Side-chain replacements in a nanobody modelled against a DUF3601 protein

The target was a DUF3601 domain-containing protein from Lactobacillales, possibly a single domain of the full protein. The modelled site spanned a helical surface, several strands and the adjoining loops.

Target sequence: MQLNETGTMAVQTSRIIRNVFGDRMYGSGIYDVIDEPNHHTFKLKFRVYNFAGVKFQYENDFFEIYLFLNGEEGLLLSKPNSRYSEISDWDAYLKEIILEIESYIPEKYLKAKGWR

Starting binder, a 125-residue nanobody (VHH): EVQLVESGGGLVQPGGSLRLSCAASGFTFIYYDMYWVRQAPGKGLEWVSEIDDFGSSTKYPQSVRGRFTISRDNAKNTLYLQMNSLRPEDTAVYYCAKGGEKIIVDFRSVRGLVRGQGTLVTVSS

Here is the predicted structure of the unmutated complex.
């Protein structure tokens, strides 16, 4: 079946994230796709480092990135009111997000898996 | 309604081959990484393979690496597992699976996956 415009954007965003995260990333899925006049949303959910969960949430050009270490409350990694259209270099942006995520992961684990 | 329907199981001699298929419906197939998991008699679920949304990345545990190949046909909403050089220890019910919404909170196990009813593979002389 052919995707709507918002679903296509979700898949493209997932590919951008996967290209940067590489083998750090597991179990990716796209959720809550809405493509209505004036309401466009999607969520990407995946695991990283076999240690934590990540949610990328999009709504009407705003996005948020959350890290889940031990439950239902996520840590906001993105700046408040970040806009999807204002990011000119997603690779550079996401590499900084990776560094922030890694600050929460034990150094011994990162070295054992070859992530350092 | 999410449906995952596995087929292609059967009885095969050690060293033989089988190709499993999984017909997927009720969800947008390319939104998800897909999995094969298995359950041997009297054992827990074991991860067998993972494939990303367009098939560019595949992952396997050491127990099956080099013998099993996961693939997907997104135009047909179908997942495949080619199993070669089968051993008696590969005897199990094989399940096609996708991530559920709770996958990010259950990141250390296969328990967060949504799976079908399974297809039995028996490897015996």
């Amino acid at each position: 079946m052919q995707l709507n415009e918002t679903g296509t954007m979700a898949v493209q965003t997932s590919r951008i994230i996967r290209n940067v995260f590489g083998d750090r990333m597991y179990g990716s899925g796209i959720y809550d796709v809405i493509d209505e006049p004036n309401h466009h949303t999607f969520k990407l959910k995946f695991r990283v480092y076999n240690f934590a969960g990540v949610k990328f949430q999009y709504e009407n050009d705003f996005f948020e990135i959350y890290l889940f270490l031990n439950g239902e409350e996520g840590l906001l990694l993105s700046k408040p009111n970040s806009r999807y259209s204002e990011i000119s270099d997603w690779d550079a942006y996401l590499k900084e997000i990776i560094l922030e995520i890694e600050s929460y992961i034990p150094e011994k684990y990162l070295k054992a898996k070859g992530w350092r | 309604e999410v449906q995952l329907v596995e087929s292609g199981g059967g009885l095969v001699q050690p060293g033989g081959s089988l190709r499993l298929s999984c017909a997927a419906s009720g969800f947008t197939f390319i939104y998800y990484d897909m999995y094969w998991v298995r359950q041997a008699p009297g054992k827990g679920l074991e991860w067998v393979s993972e494939i990303d949304d367009f098939g560019s990345s595949t992952k396997y545990p050491q127990s099956v690496r080099g013998r099993f190949t996961i693939s997907r046909d997104n135009a047909k909403n179908t997942l495949y597992l080619q199993m070669n050089s089968l051993r008696p220890e590969d005897t199990a019910v094989y399940y096609c699976a996708k991530g559920g919404e709770k996958i990010i909170v259950d990141f250390r196990s296969v328990r967060g996956l949504v799976r079908g009813q399974g297809t039995l593979v028996t490897v015996s002389s």

Residues were numbered sequentially along each chain, not by an antibody scheme. Each trial was compared with the parent, meaning the best design up to that point. All structures, and every gain, loss or neutral effect, were computational estimates rather than measurements.

In the first trial, the D53Q/V105G mutant was predicted to bind far more tightly than the starting design. In CDR2, Asp53 had formed salt bridges with target Arg15 and Arg18, whereas Gln53 hydrogen-bonded to target Ser14, Arg18 and Ser28. A longer amide that both donates and accepts hydrogen bonds may suit this junction of helix and loop. Binder Phe54 gained packing on target Arg18, although binder Asp52 and Ser56 lost their polar links to target Arg15. Position 105 in CDR3 made no steady contact before or after. Neither replacement was tested alone, and both were carried forward.

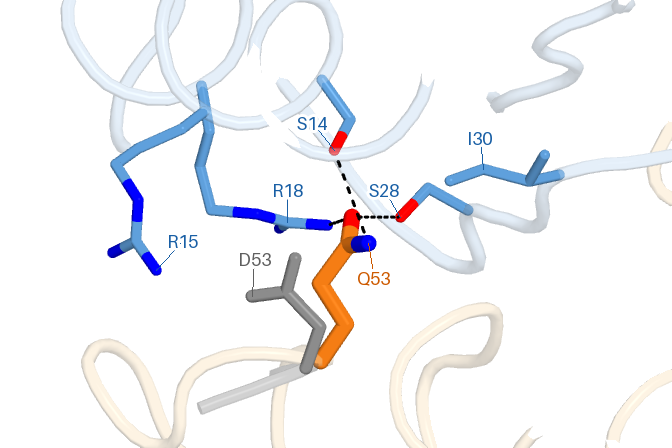
D53Q, with the old side chain in gray, the new one in orange and target residues, including Ser14, Arg15, Arg18 and Ser28, in blue. These views use one predicted model apiece and draw its polar contacts as dashes; the description keeps to bonds found in a majority of the models.

When Q53D and G100R were put into this parent, predicted affinity fell sharply. Binder Asp53 recovered its salt bridges to target Arg15 and Arg18, but its neighbors Asp52 and Phe54 lost contact with the latter arginine. In CDR3, Arg100 kept the glycine's backbone hydrogen bond to target Tyr31 and added no contact of its own. The result was consistent with a preference for glutamine at position 53, although the bulky arginine could also have been responsible.

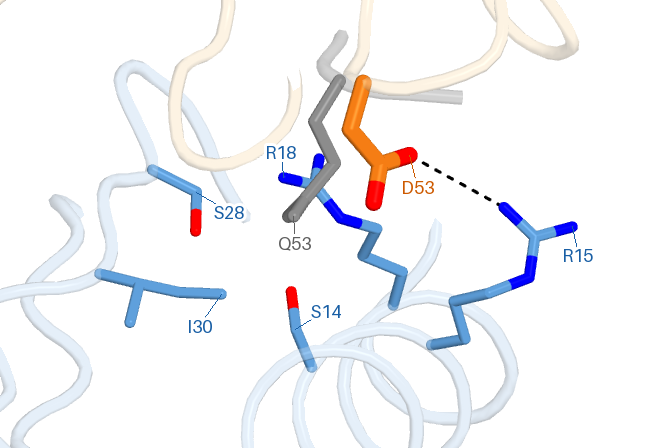
Q53D beside target Ser14, Arg15, Arg18 and Ser28.

For D33E in CDR1, the computed verdict was a loss. Binder Asp33 had paired with target Arg18 while fitting closely against target Gly27 and Ser28. Glu33 retained the salt bridge and some hydrogen bonding, but lost the packing and the backbone-to-backbone bond with Ser28. Binder Gln53 also lost its bonds to target Ser14 and Arg18. Because the charge was unchanged, the extra methylene probably disturbed a closely spaced polar network.

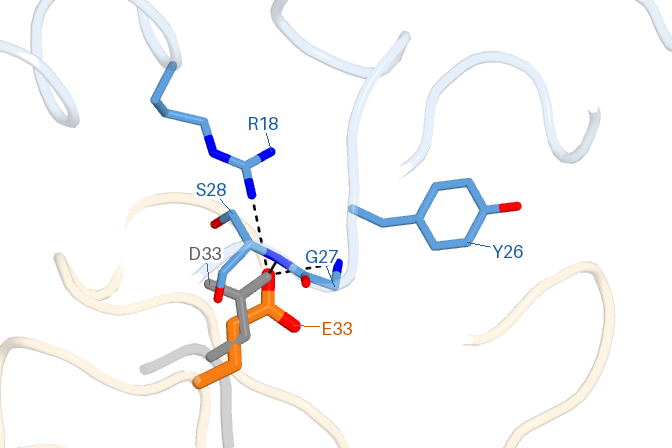
D33E with target Arg18, Tyr26, Gly27 and Ser28.

Variant Q53Y/F107T showed a large loss in predicted affinity. In the parent, Gln53 had hydrogen-bonded to target Ser14, Arg18 and Ser28, and Phe107 in CDR3 had rested against target Arg47 and Asn50. The variant could not be placed reliably on the target, so its contacts were unknown. A tyrosine ring may have crowded the polar site, but its effect could not be separated from that of the threonine.

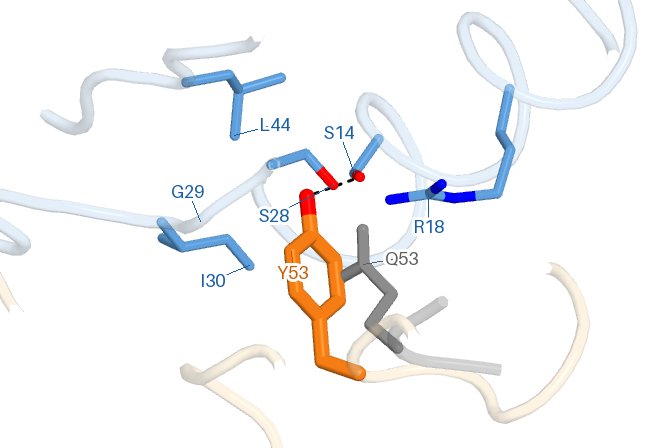
Q53Y with target residues including Ser14, Arg18, Ser28 and Leu44.

The G105L mutant was expected to bind about as well as the parent. Binder Gly105 had no persistent partner, and leucine only grazed target Arg47, Asn50 and Leu69. The added hydrophobic surface was presumably too little buried to matter, and glycine was retained.

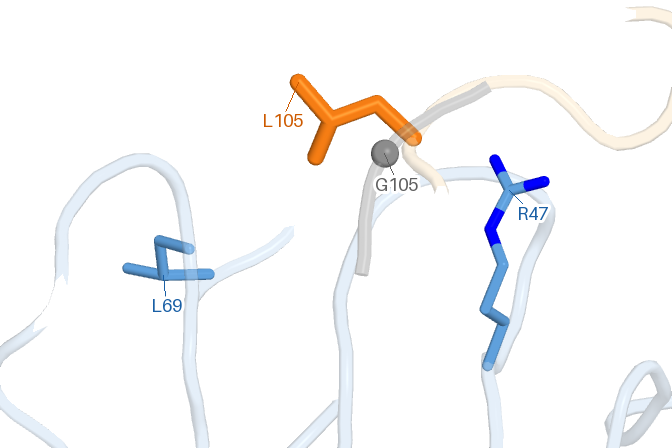
G105L near target Arg47 and Leu69.

When F107Y was introduced, modelled affinity held roughly steady. Binder Phe107 had packed against target Arg47 and Asn50, whereas the tyrosine lay against target Tyr26. One patch of ring packing appeared to have been traded for another of similar value, and the parent was kept.

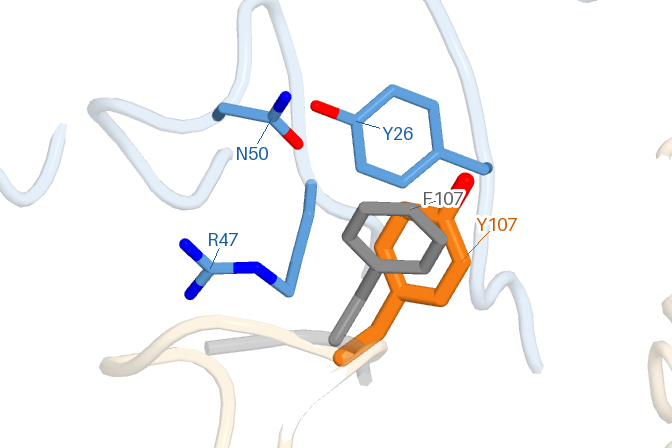
F107Y with target Tyr26, Arg47 and Asn50.

For Y31N in CDR1, the prediction was a large loss. Binder Tyr31 had nestled among target Leu3, Val11, Ile30 and Val33, with its main chain hydrogen-bonded to that of target Ile30. No dependable binding orientation emerged for the variant. A short, polar amide would probably cover this aliphatic patch much less well than an aromatic ring.

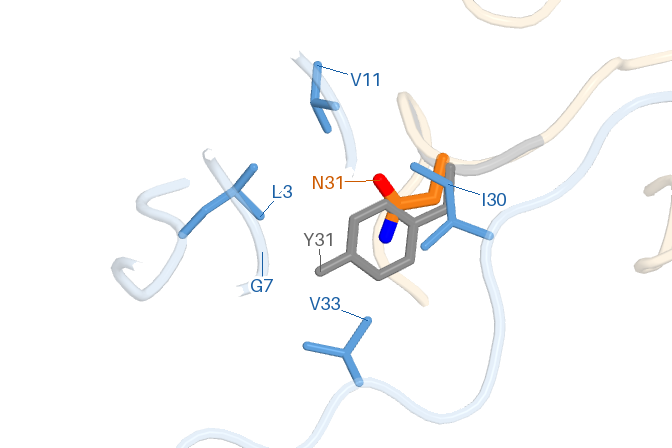
Y31N, with the variant laid onto the parent's pose, among target Leu3, Gly7, Val11, Ile30 and Val33.

Variant Y31G showed a loss in computed affinity. Glycine preserved the main-chain bond to target Ile30 but gave up all the ring's packing, and binder Asp52 lost its salt bridge to target Arg18. Both replacements at position 31 thus pointed to the value of covering the hydrophobic patch. Glycine may have cost less than asparagine because it placed no polar side chain there.

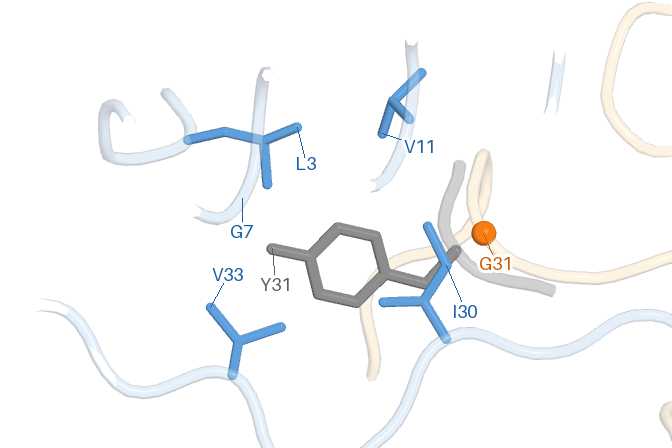
G31 in place of tyrosine (Y31G), facing target Leu3, Gly7, Val11, Ile30 and Val33.

The G99P mutant was predicted to bind much more tightly than the parent. At the start of CDR3, Gly99 had only brushed target Tyr31, whereas proline packed against target Gly27. Hydrogen bonds also appeared between binder Tyr32 and the backbone of target Ile30, and between the backbone of binder Glu101 and target Lys45. The target glycine leaves room for a close approach, and proline may have filled that space while stiffening the base of CDR3. G99P was carried forward.

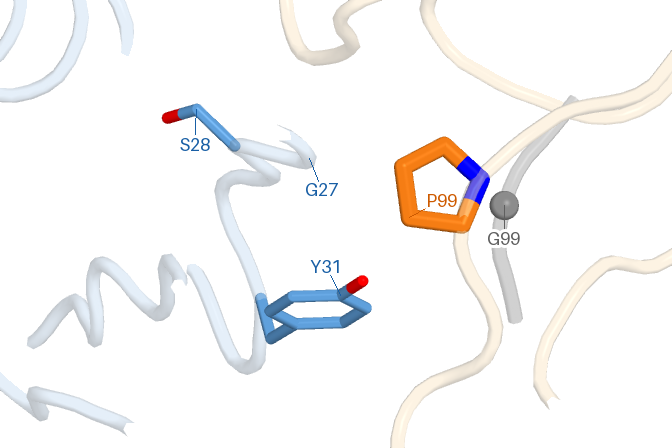
G99P beside target Gly27, Ser28 and Tyr31.

When Y32R was put into the new parent, predicted affinity fell. In CDR1, Tyr32 had lain against target Gly29 and Tyr31 and hydrogen-bonded to the backbone of target Ile30. Arginine kept all but the Gly29 contact, and binder Glu50 lost its bond to the backbone of target Gly27. A flat ring probably covered the strand at Gly29 better than a flexible, charged chain.

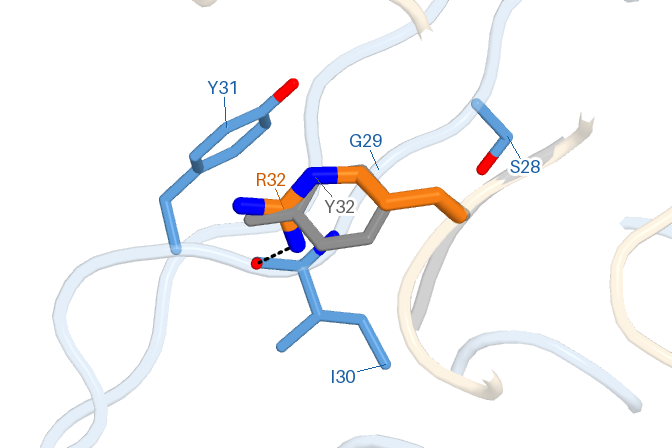
Y32R with target Ser28, Gly29, Ile30 and Tyr31.

For I103Q in CDR3, the computed verdict was neutral. Binder Ile103 had packed against target Lys45 and Phe68, while glutamine made only glancing contact with target Tyr26, Gly27 and Arg47. Other CDR3 contacts shifted: Gly100 and Glu101 lost backbone hydrogen bonds, but Gly105 gained one to target Tyr26 and Asp106 settled against target Asn50. These changes may have offset one another, and the replacement was not kept.

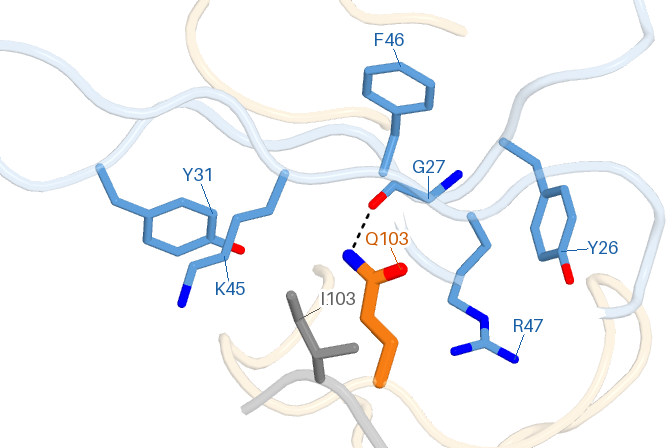
I103Q, with the parent laid onto the variant's pose, near target Tyr26, Gly27, Lys45 and Arg47.

Variant D106N showed essentially no change in predicted affinity. Asp106 in CDR3 had no steady contact, and asparagine formed a hydrogen bond to target Arg47 through its backbone, which requires no particular side chain. The charge here seemed unimportant in this parent, and aspartate remained.

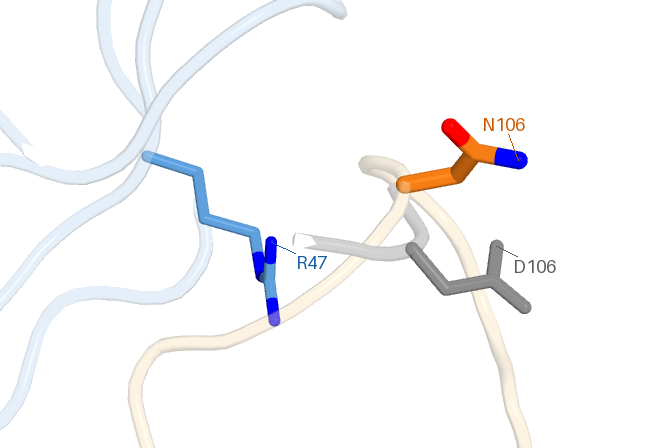
D106N beside target Arg47.

The F54E/I103Y mutant was expected to bind less tightly than the parent. Binder Phe54 had spread across Val11, Ser14, Arg15 and Arg18 of the target helix, and glutamate exchanged this packing for a salt bridge to Arg15. Binder Tyr103 left the isoleucine's site at target Lys45 and Phe68, instead packing against target Arg47 and making a backbone hydrogen bond to it. An ion pair may have been poor compensation for broad aromatic packing, but either replacement could have caused the loss.

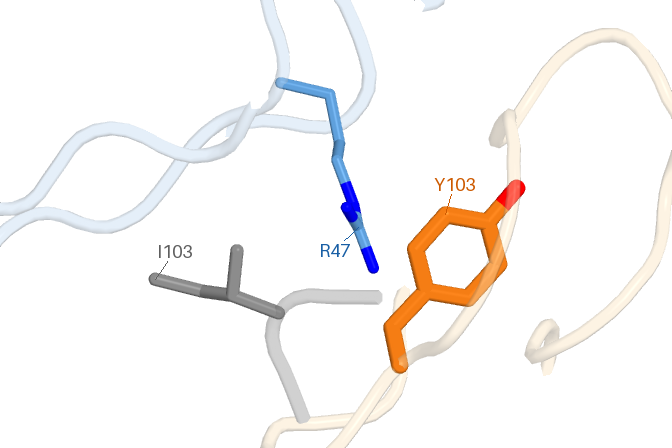
I103Y, with the parent laid onto the variant's pose, beside target Arg47.

When F107P was introduced, predicted affinity rose. Binder Phe107 had contacted target Arg47, Asn50, Phe51 and Ala52, while proline merely skimmed target Tyr26, Gly27 and Arg47, so its own contacts did not explain the gain. Elsewhere, binder Lys59 formed a salt bridge with target Asp23, the backbone of binder Ile103 bonded to target Arg47, and binder Asp106 hydrogen-bonded to target Tyr26, although binder Glu50 lost its bond to target Gly27. Proline may have favored a CDR3 shape that positioned its neighbors better. F107P was carried forward.

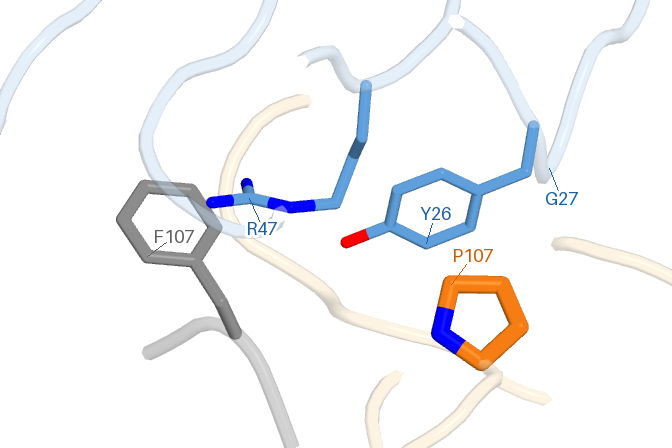
F107P, with the earlier binder laid onto the variant's pose, near target Tyr26, Gly27 and Arg47.

For Y35S with I103E, the prediction was little change. Tyr35 in CDR1 had packed against target Gly27 and hydrogen-bonded to its backbone, and binder Ile103 had engaged target Lys45, Arg47, Gly53 and Phe68. Neither new residue held a steady contact. However, binder Glu50 engaged target Tyr26 and Gly27, and binder Ile104 reached target Lys45, suggesting that neighbors took over the vacated surfaces. The parent was retained.

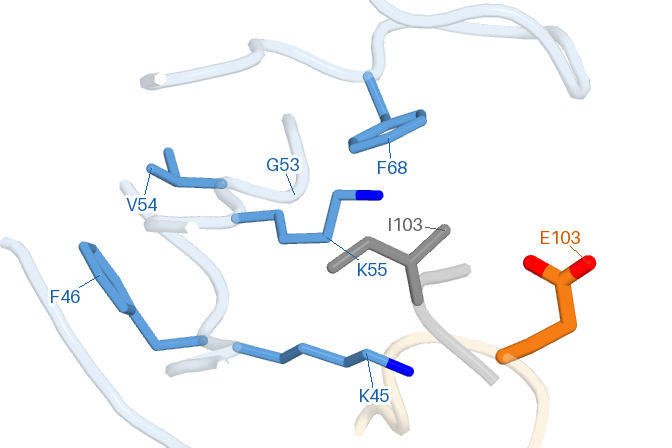
I103E with target residues including Lys45, Gly53, Lys55 and Phe68.

Variant Y35R showed a loss in modelled affinity. Arginine gave up the tyrosine's contacts with target Gly27 and scarcely reached target Tyr26. Although binder Glu50 again bonded to target Gly27, binder Glu101 and Ile103 lost their backbone bonds to target Lys45 and Arg47, respectively. Since serine had been tolerated here, at least alongside I103E, the penalty may have reflected arginine's length and charge more than the missing ring.

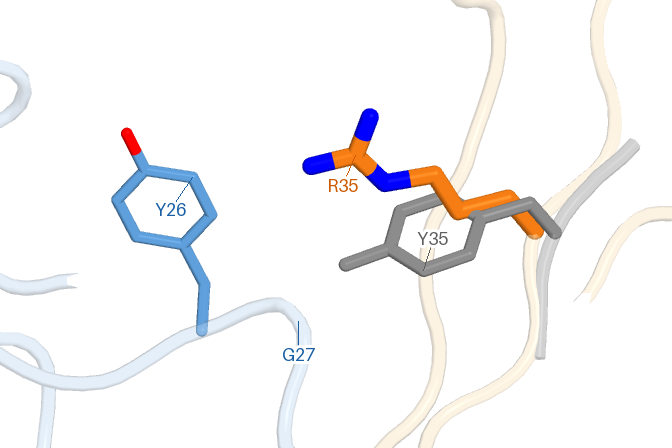
Y35R beside target Tyr26 and Gly27.

The D52R mutant was predicted to bind far more weakly than the parent. Asp52 in CDR2 had rested against target Arg18. Arginine also packed there and hydrogen-bonded to the backbone of target Met25, but brought a positive charge close to Arg18, which lost its contact with binder Phe54. CDR3 hydrogen bonds to target Tyr26 and Arg47 disappeared as well. Charge repulsion was the likeliest explanation.

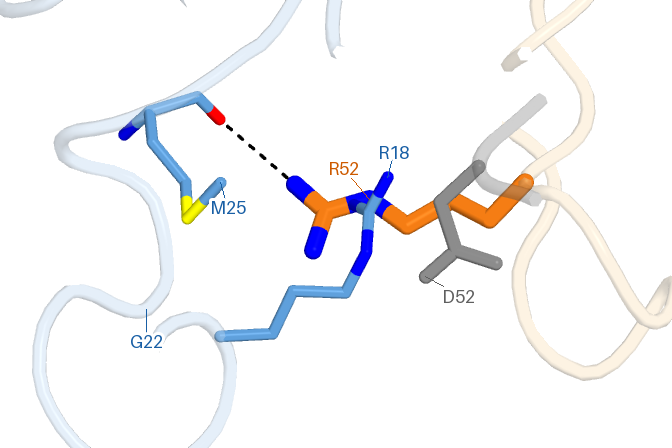
D52R with target Arg18, Gly22 and Met25.

The best design in the series carried D53Q, G99P, V105G and F107P. It had a confidently modelled interface and was predicted to bind far more tightly than the starting design.

Final sequence: EVQLVESGGGLVQPGGSLRLSCAASGFTFIYYDMYWVRQAPGKGLEWVSEIDQFGSSTKYPQSVRGRFTISRDNAKNTLYLQMNSLRPEDTAVYYCAKPGEKIIGDPRSVRGLVRGQGTLVTVSS

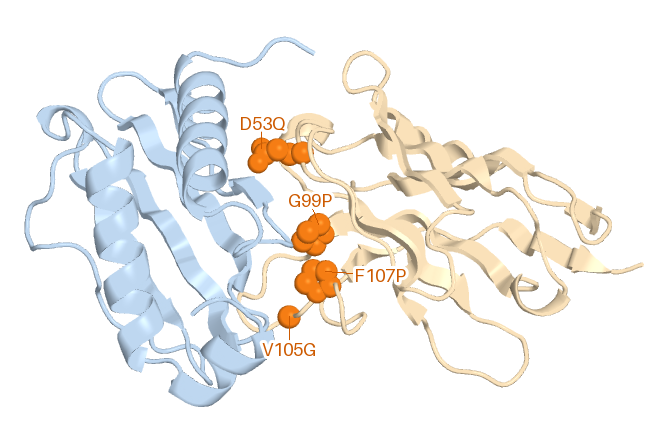
The whole final complex, with the target in pale blue, the binder in pale orange and side chains that differ from the start as orange spheres.

Overall, the predictions favored aromatic packing around a closely fitted polar center. Binder position 31 was best served by a ring over target Leu3, Val11, Ile30 and Val33, and position 32 by a ring across target Gly29 and Tyr31. Around target Arg18, they favored short, acidic aspartates at binder positions 33 and 52, together with glutamine at 53 and phenylalanine at 54, although the evidence for those last two came only from paired replacements. In CDR3 they favored proline at 99 and 107, possibly for control of loop shape, while positions 103, 105 and 106 tolerated some variation. The changes to avoid were a small or short polar residue at 31, a longer acid at 33, and arginine at 32, 35 or especially 52, where it faced the target's own positive charge.